The target is a bacterial protein of the DUF1768 family, and the sequence shown may be a single domain of it.

Target sequence: MIAFTKVGLPHGWLGNMAPFPLAHDGEKYLTSEALFQCLRYEGFPEVQKQIRDCPSPMGAKMQAKKYKHLIASTVEMMGEEDIRRMLLCLRLKLVTYKSLQAALIATGEKVIIEDVGARASKSGKFWGAKWDDSQGWVGENVLGSLWMQIREELAKQN

Starting design, a 66-residue minibinder: NEKDDKTFERLKKILKGVYKIVKELADEPENVDIEVPPGLMRIIGAAQEEAEGLSKENRDYIETLI

Predicted starting complex, target first:
Amino acid sequence: MIAFTKVGLPHGWLGNMAPFPLAHDGEKYLTSEALFQCLRYEGFPEVQKQIRDCPSPMGAKMQAKKYKHLIASTVEMMGEEDIRRMLLCLRLKLVTYKSLQAALIATGEKVIIEDVGARASKSGKFWGAKWDDSQGWVGENVLGSLWMQIREELAKQN
Amino acid sequence: NEKDDKTFERLKKILKGVYKIVKELADEPENVDIEVPPGLMRIIGAAQEEAEGLSKENRDYIETLI
């Protein structure tokens, strides 16, 4: 089992805060977090620019949160479209960085979990999971599931 | 305290430098194979670990830079 948390710990590249820049539709993003947040703000190019211009991925996340009211009626956070946005980011990351493809394949058939720790929010329990001594991993672990889905797709290509 | 503030200022400078390098990597042409130096993740991780010893206010601010 692979439970990833912080950027500087083993398998930290699985996280959206990891410093792997991406390019998408002629724009540049310092991290997949910045890209993911900008994808929620289609139709709001000035907000997208502010998110892209943040000097850190946490800054990008906080900037996106500031404008959440603008997309409340048009974006279902943690819905089907949000999952498609995340999948786009993960696939782009692997296309951009060939060494990460090899690293993903090297995880074999191990379960991949985003460990959100003791401060799990509703979104944290959606994208990842929290360890509970009595129940085990609690959460949907959608981010880990998407990584395992992509890993399986890569294995079928070979 | 003074030790807390000195560490805080140093970690801010380190993290600013890391993300300047990340921005330079982002500016590379799309058709060029790029690799993120493994040291960048280690530097971020070390900064996070050292920040755990800071006051809550300073620690929380460092976390916004990561």

The site on the target centers on a loop containing Pro19, Phe20 and Pro21. Around it lie Lys6, Val7, Trp13, Lys28, Leu30, Tyr97 and the stretch from Pro55 to Met62. All structures and binding effects described here come from computation, and none is an experimental measurement. Each mutant is compared with the parent, meaning the best design up to that point.

## Mutant 1

Problem: What happens when the binder's first helix receives Y19W and D27E?

Solution: Predicted binding is much stronger, and this mutant becomes the parent. Tyr19 rested only on the target's Pro57, whereas Trp19 also reaches target Pro19, Thr31, Pro55 and Ser56. Glu27 only grazes target Lys28, with which Asp27 made a salt bridge and a backbone hydrogen bond. A broad indole ring suits a proline-rich surface, but the two substitutions come together, so neither can take sole credit.

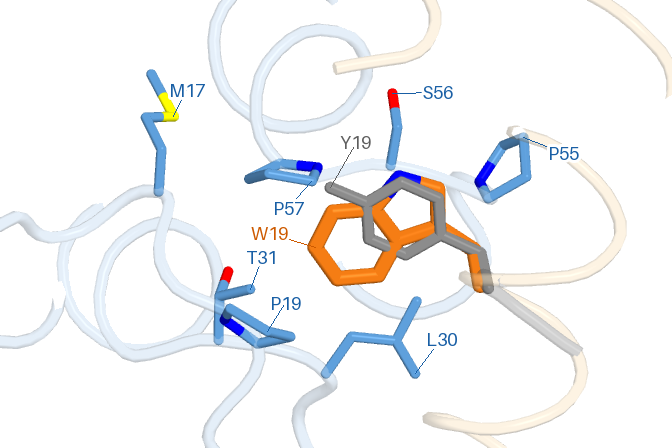
Y19W beside target Pro19, Thr31 and Pro55 to Pro57, with the old side chain gray, the new one orange and target residues blue. Dashes in these pictures mark polar contacts in a single prediction; a bond that most other predictions lack is treated as absent in the text.

## Mutant 2

Problem: How does the binder respond to I34V and V36I in its second helix?

Solution: Predicted binding is essentially unchanged, so the parent stays. Residue 34 skims the target's Tyr97 either way, and Ile36 meets target Pro19, Phe20 and Tyr97 just as Val36 did. Moving a methyl group between these positions preserves both their chemistry and their partners.

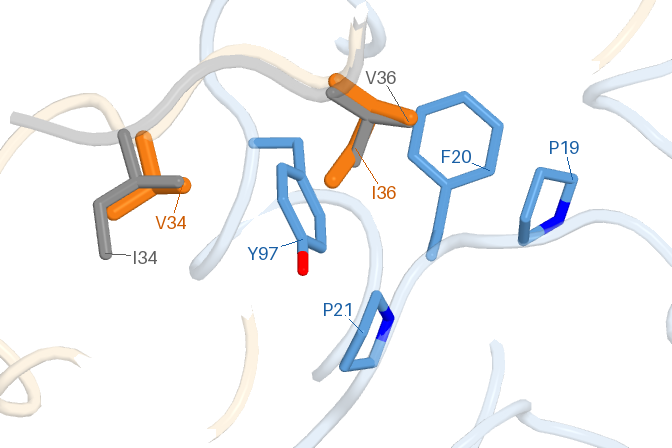
V36I and I34V near target Pro19, Phe20 and Tyr97.

## Mutant 3

Problem: What does I44F do in the second helix?

Solution: It is predicted to impair binding severely and is dropped. Ile44 lies against the target's Val7 and Pro19, but Phe44 keeps only Val7. Binder Val36 also loses target Pro19, and binder Met41 loses target Trp13. The rigid ring probably fits poorly enough to unsettle its neighbors.

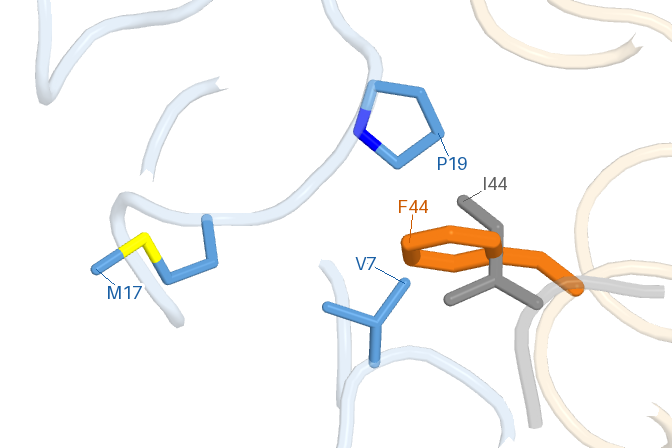
I44F with target Val7, Met17 and Pro19.

## Mutant 4

Problem: How does P37I, also in the second helix, compare with the parent?

Solution: It comes out ahead in the prediction and is carried forward. Pro37 had no consistent partner, while Ile37 settles against the target's Pro19, Phe20 and Tyr97, taking over the first two from binder Val36. Binder Val32 gains target Tyr97 and binder Met41 gains target Gly12, although binder Ala26 loses a backbone hydrogen bond to target Lys28. A branched hydrocarbon plausibly covers this nonpolar patch better than proline does.

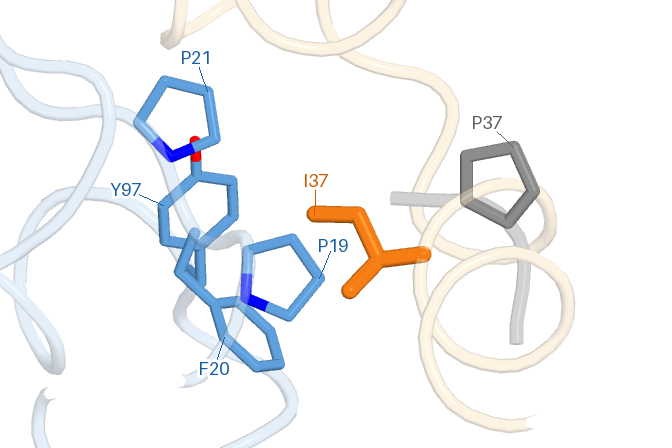
P37I with target Pro19, Phe20, Pro21 and Tyr97.

## Mutant 5

Problem: What is the effect of E63F in the third helix?

Solution: The calculation shows no real preference, and the parent is retained. Both side chains merely brush the target's Met58, so the ring seems to have little to bury against. Elsewhere, binder Glu52 loses its salt bridge to target Lys6, while binder Glu27 gains a backbone hydrogen bond to target Lys28 and binder Ile34 meets target Phe20.

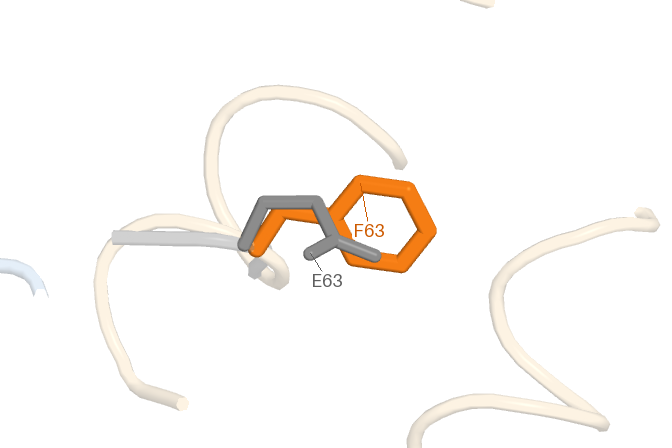
E63F, with no target residue close enough to be drawn.

## Mutant 6

Problem: What follows from combining W19Y in the first helix with T64S in the third?

Solution: The modelled interaction gets weaker, so Trp19 and Thr64 remain. Tyr19 holds the target's Pro55, Ser56 and Pro57 but lets go of target Pro19 and Thr31. Ser64 loses threonine's backbone hydrogen bond to target Ser56 and its contact with target Met62, though binder Leu65 now bonds to that serine. The result is consistent with a benefit from tryptophan's larger ring, but either substitution could be responsible.

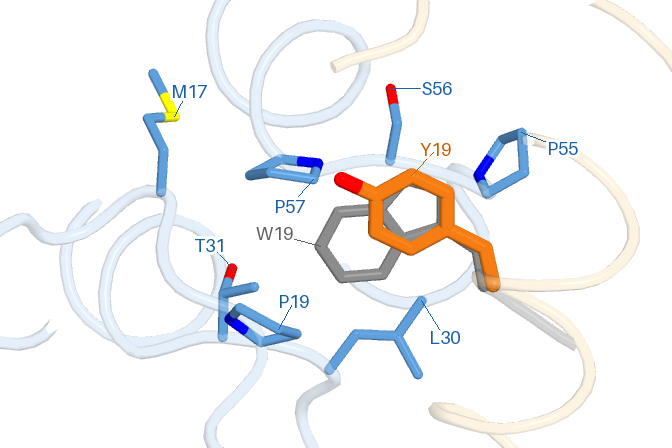
W19Y with target Pro19, Thr31 and Pro55 to Pro57.

## Mutant 7

Problem: How does M41F fare in the second helix?

Solution: It is strongly disfavored by the calculation and is not kept. Phe41 retains all of methionine's target partners (Val7, Gly12, Trp13, Pro19 and Phe20) and adds Ala18. However, binder Val22 and Ile37 both lose target Pro19, and binder Ile34 loses target Tyr97. Flexible methionine can probably mold itself to this pocket, whereas a stiff ring may push the surrounding interface apart.

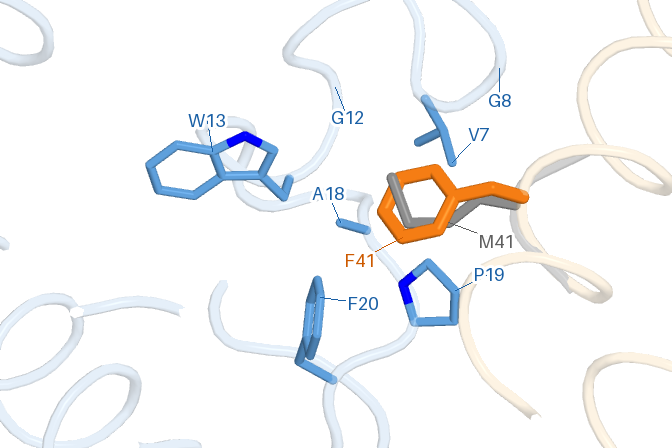
M41F among target Val7, Gly12, Trp13, Ala18, Pro19 and Phe20.

## Mutant 8

Problem: What does the calculation make of A26Y in the first helix?

Solution: Predicted binding is weaker, and Ala26 stays. Alanine touches only the target's Pro21, while tyrosine extends to target Lys28, Tyr29 and Leu30 as well. These added contacts do not explain the decline, though a bulky, rigid ring may sit awkwardly here.

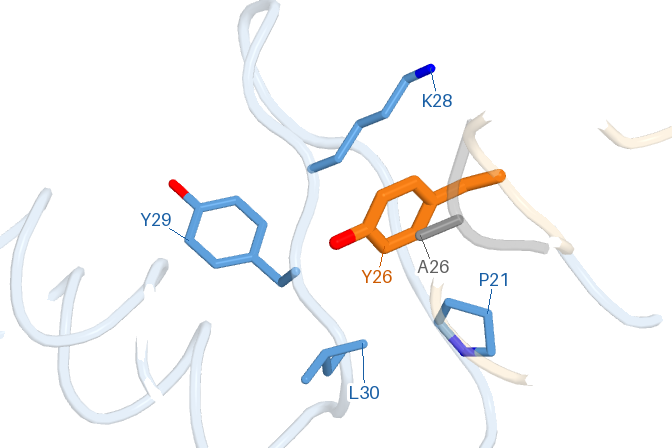
A26Y with target Pro21, Lys28, Tyr29 and Leu30.

## Mutant 9

Problem: What happens with T64Y in the third helix?

Solution: The modelled interaction holds steady, and the parent stands. Tyr64 keeps the backbone hydrogen bond to the target's Ser56 and the contact with target Met62, and adds target Gly59. A bond made through the backbone needs no particular side chain, which may explain the tolerance.

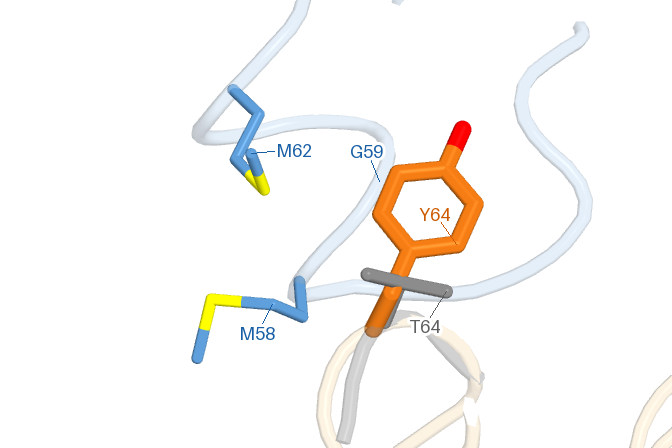
T64Y with target Met58, Gly59 and Met62.

## Mutant 10

Problem: Does P29L, in the loop after the first helix, alter the prediction?

Solution: Predicted binding is about the same, so Pro29 remains. Leucine lies against the same target residues as proline: Pro21, Leu22 and Ala23. Binder Ala26 regains its backbone hydrogen bond to target Lys28, but either nonpolar side chain appears adequate.

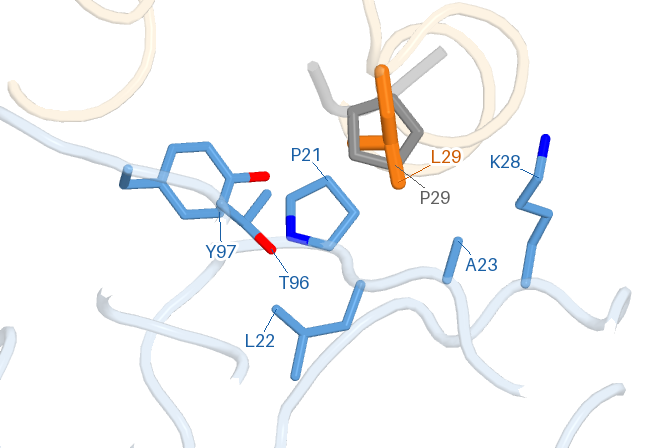
P29L with target Pro21, Leu22 and Ala23.

## Mutant 11

Problem: What results from Q48D in the second helix together with I66S at the C-terminus?

Solution: The pair comes out level in the prediction and is set aside. Gln48 rests on the target's Lys6, and the shorter Asp48 makes no lasting contact despite its complementary charge. Ser66 preserves the backbone-to-backbone hydrogen bond with target Met58, and binder Glu27 gains a backbone bond to target Lys28. Neither original side chain looks essential, although opposing effects could cancel.

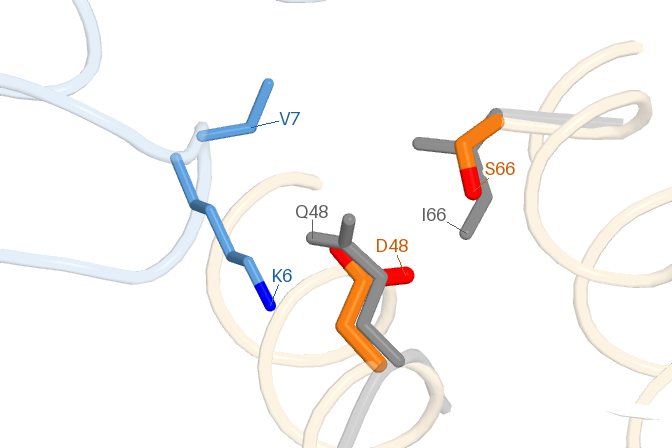
I66S and Q48D, with target Lys6 and Val7.

## Mutant 12

Problem: How does A26I compare with the parent?

Solution: It is neither favored nor disfavored by the calculation, leaving alanine in place. Ile26 adds the target's Leu22 and Lys28 to alanine's contact with Pro21, and binder Leu25 also meets that proline. Meanwhile, binder Val32 loses target Tyr97 and binder Ile37 loses target Pro19, so the gains may be offset.

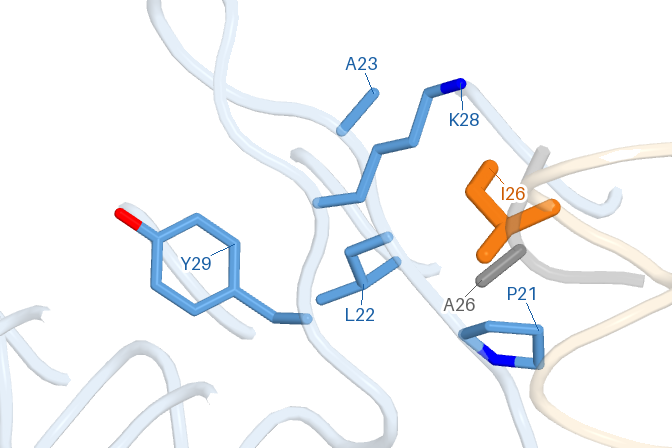
A26I with target Pro21, Leu22 and Lys28.

## Mutant 13

Problem: What is the effect of T64L?

Solution: Predicted binding shows no clear change, and Thr64 stays. Leu64 gives up the target's Met62 but keeps the backbone hydrogen bond to target Ser56. Together with T64Y, this suggests that neither threonine's hydroxyl nor the methionine contact is critical.

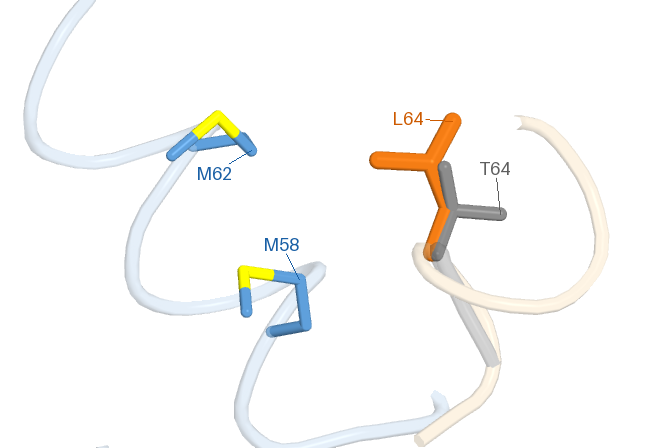
T64L with target Met58 and Met62.

## Mutant 14

Problem: What does E27W do in the first helix?

Solution: The modelled interaction is comparable to the parent's, and the substitution is not adopted. In the parent, Glu27 both leans on the target's Lys28 and forms a salt bridge with it, whereas Trp27 only leans on it. Binder Val32, Ile34 and Ile37 lose target Tyr97, while binder Leu25 gains target Pro21 and binder Ala26 bonds through its backbone to that lysine. The charge pair appears replaceable.

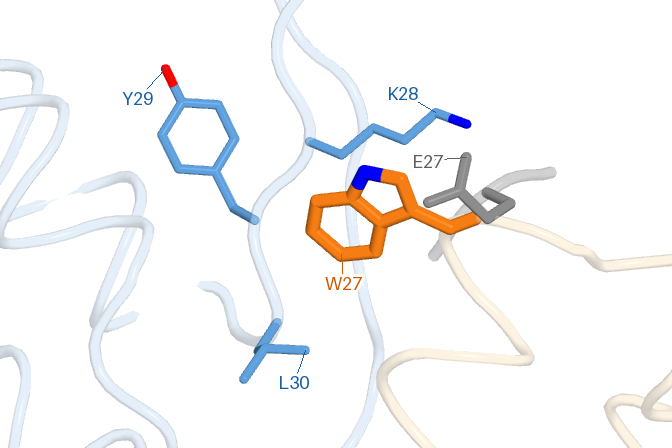
E27W with target Lys28, Tyr29 and Leu30.

## Mutant 15

Problem: How does the first helix take L25M?

Solution: The prediction is a tie, so the parent continues. The longer Met25 rests on the target's Pro21, which leucine only grazed. Binder Glu27 gains a backbone hydrogen bond to target Lys28, and binder Val32 loses target Tyr97. This peripheral position seems to contribute little.

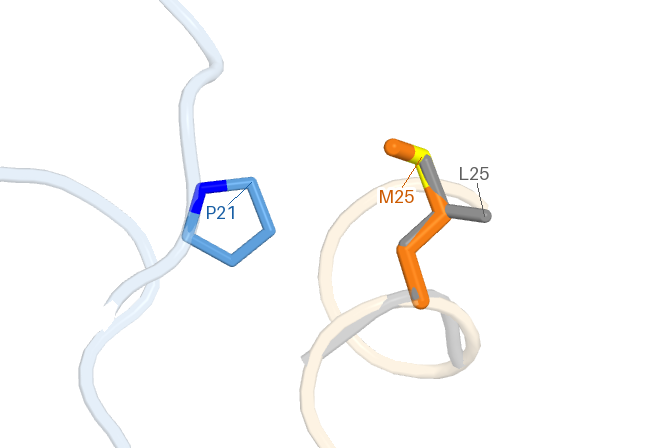
L25M with target Pro21.

## Mutant 16

Problem: What happens with A26M?

Solution: Predicted binding stays about where it was, and Ala26 is retained. Met26 reaches the target's Pro21, Lys28, Tyr29 and Leu30, and binder Leu25 gains that proline, but binder Lys23 loses target Leu30 and binder Val32 loses target Tyr97. Tyrosine had the same partners and fared worse, so its ring shape is a likelier problem than its reach.

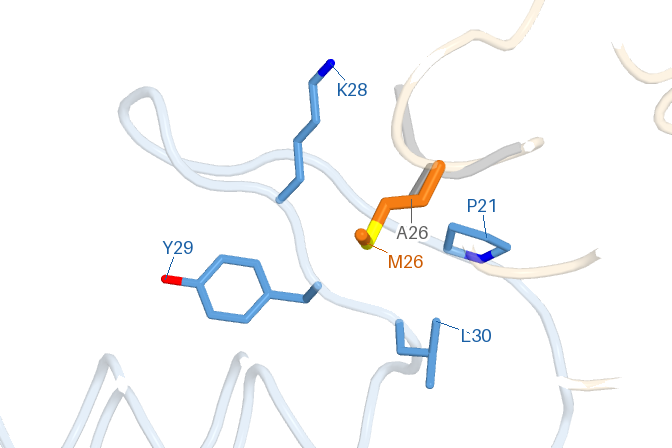
A26M with target Pro21, Lys28, Tyr29 and Leu30.

## Mutant 17

Problem: How does M41Y fare?

Solution: It comes out far behind in the prediction and is discarded. Tyr41 hydrogen-bonds to the backbone of the target's Gly8 and Gly12 and touches target Leu9, but abandons target Trp13 and Phe20. Binder Ile37 loses target Pro19, binder Val32 loses target Tyr97, and the salt bridge to target Lys6 shifts from binder Glu52 to Glu63. As with phenylalanine, the ring seems to disrupt nearby packing, and the new hydrogen bonds do not compensate.

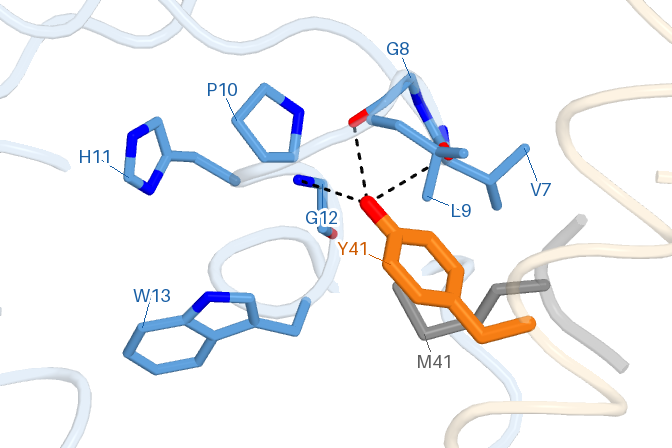
M41Y beside target residues Val7 through Trp13.

## Mutant 18

Problem: What is the effect of P38F in the second helix?

Solution: It is predicted to improve binding and is kept. Pro38 had no regular partner, and Phe38 only lightly touches the target's Trp13, Phe20 and Leu100. Binder Ile34, however, moves from target Tyr97 onto Phe20 and Leu100. The benefit may therefore be indirect, with the removal of proline letting the helix settle differently against these nonpolar residues.

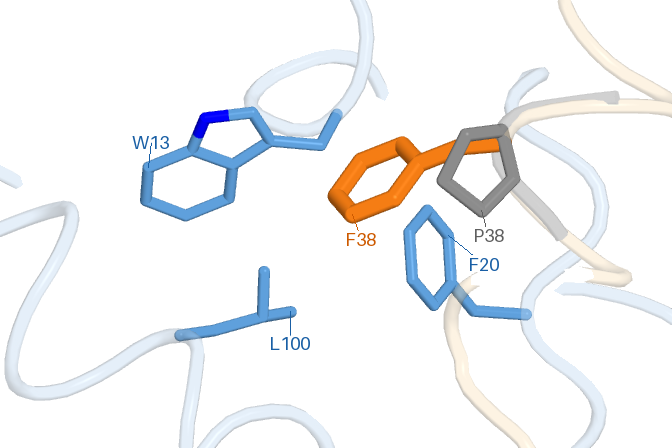
P38F with target Trp13, Phe20 and Leu100.

## What this target wants

The best design carries Y19W, D27E, P37I and P38F. Its predicted binding is much stronger than that of the starting design, and its interface is modelled with confidence.

Final sequence: NEKDDKTFERLKKILKGVWKIVKELAEEPENVDIEVIFGLMRIIGAAQEEAEGLSKENRDYIETLI

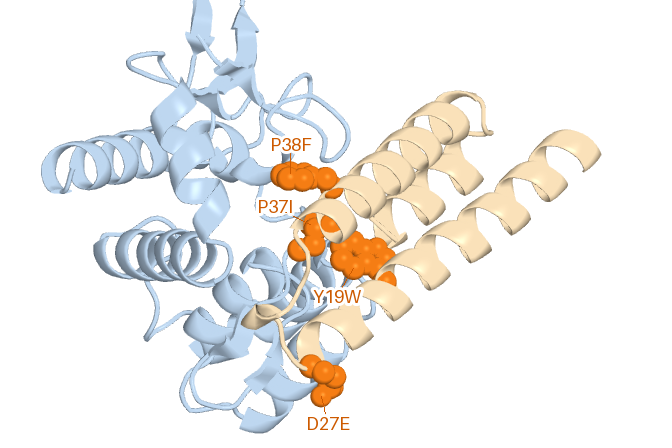
The final complex, with the target pale blue, the binder pale orange and the side chains that differ from the start as orange spheres.

The predictions favor close nonpolar packing around the target's Pro19, Phe20 and Pro21. On the binder's second helix, that means flexible methionine at 41, branched aliphatic residues at 34, 37 and 44, and phenylalanine over proline at 38. On the first helix, Val22 covers the two target prolines, and the favored designs have a broad tryptophan at 19 reaching toward target Pro57, although that substitution is never tested alone.

At the edges, binder Glu27 and Glu52 pair with target Lys28 and Lys6, and binder residues 64 and 66 make backbone hydrogen bonds to target Ser56 and Met58. The calculation tolerates other side chains at binder positions 25, 27, 29, 63 and 64. It disfavors aromatic rings at 41 and 44 most sharply, and also tyrosine at 26, where alanine is enough. Extra contacts are not worth seeking when they disturb the packing around them.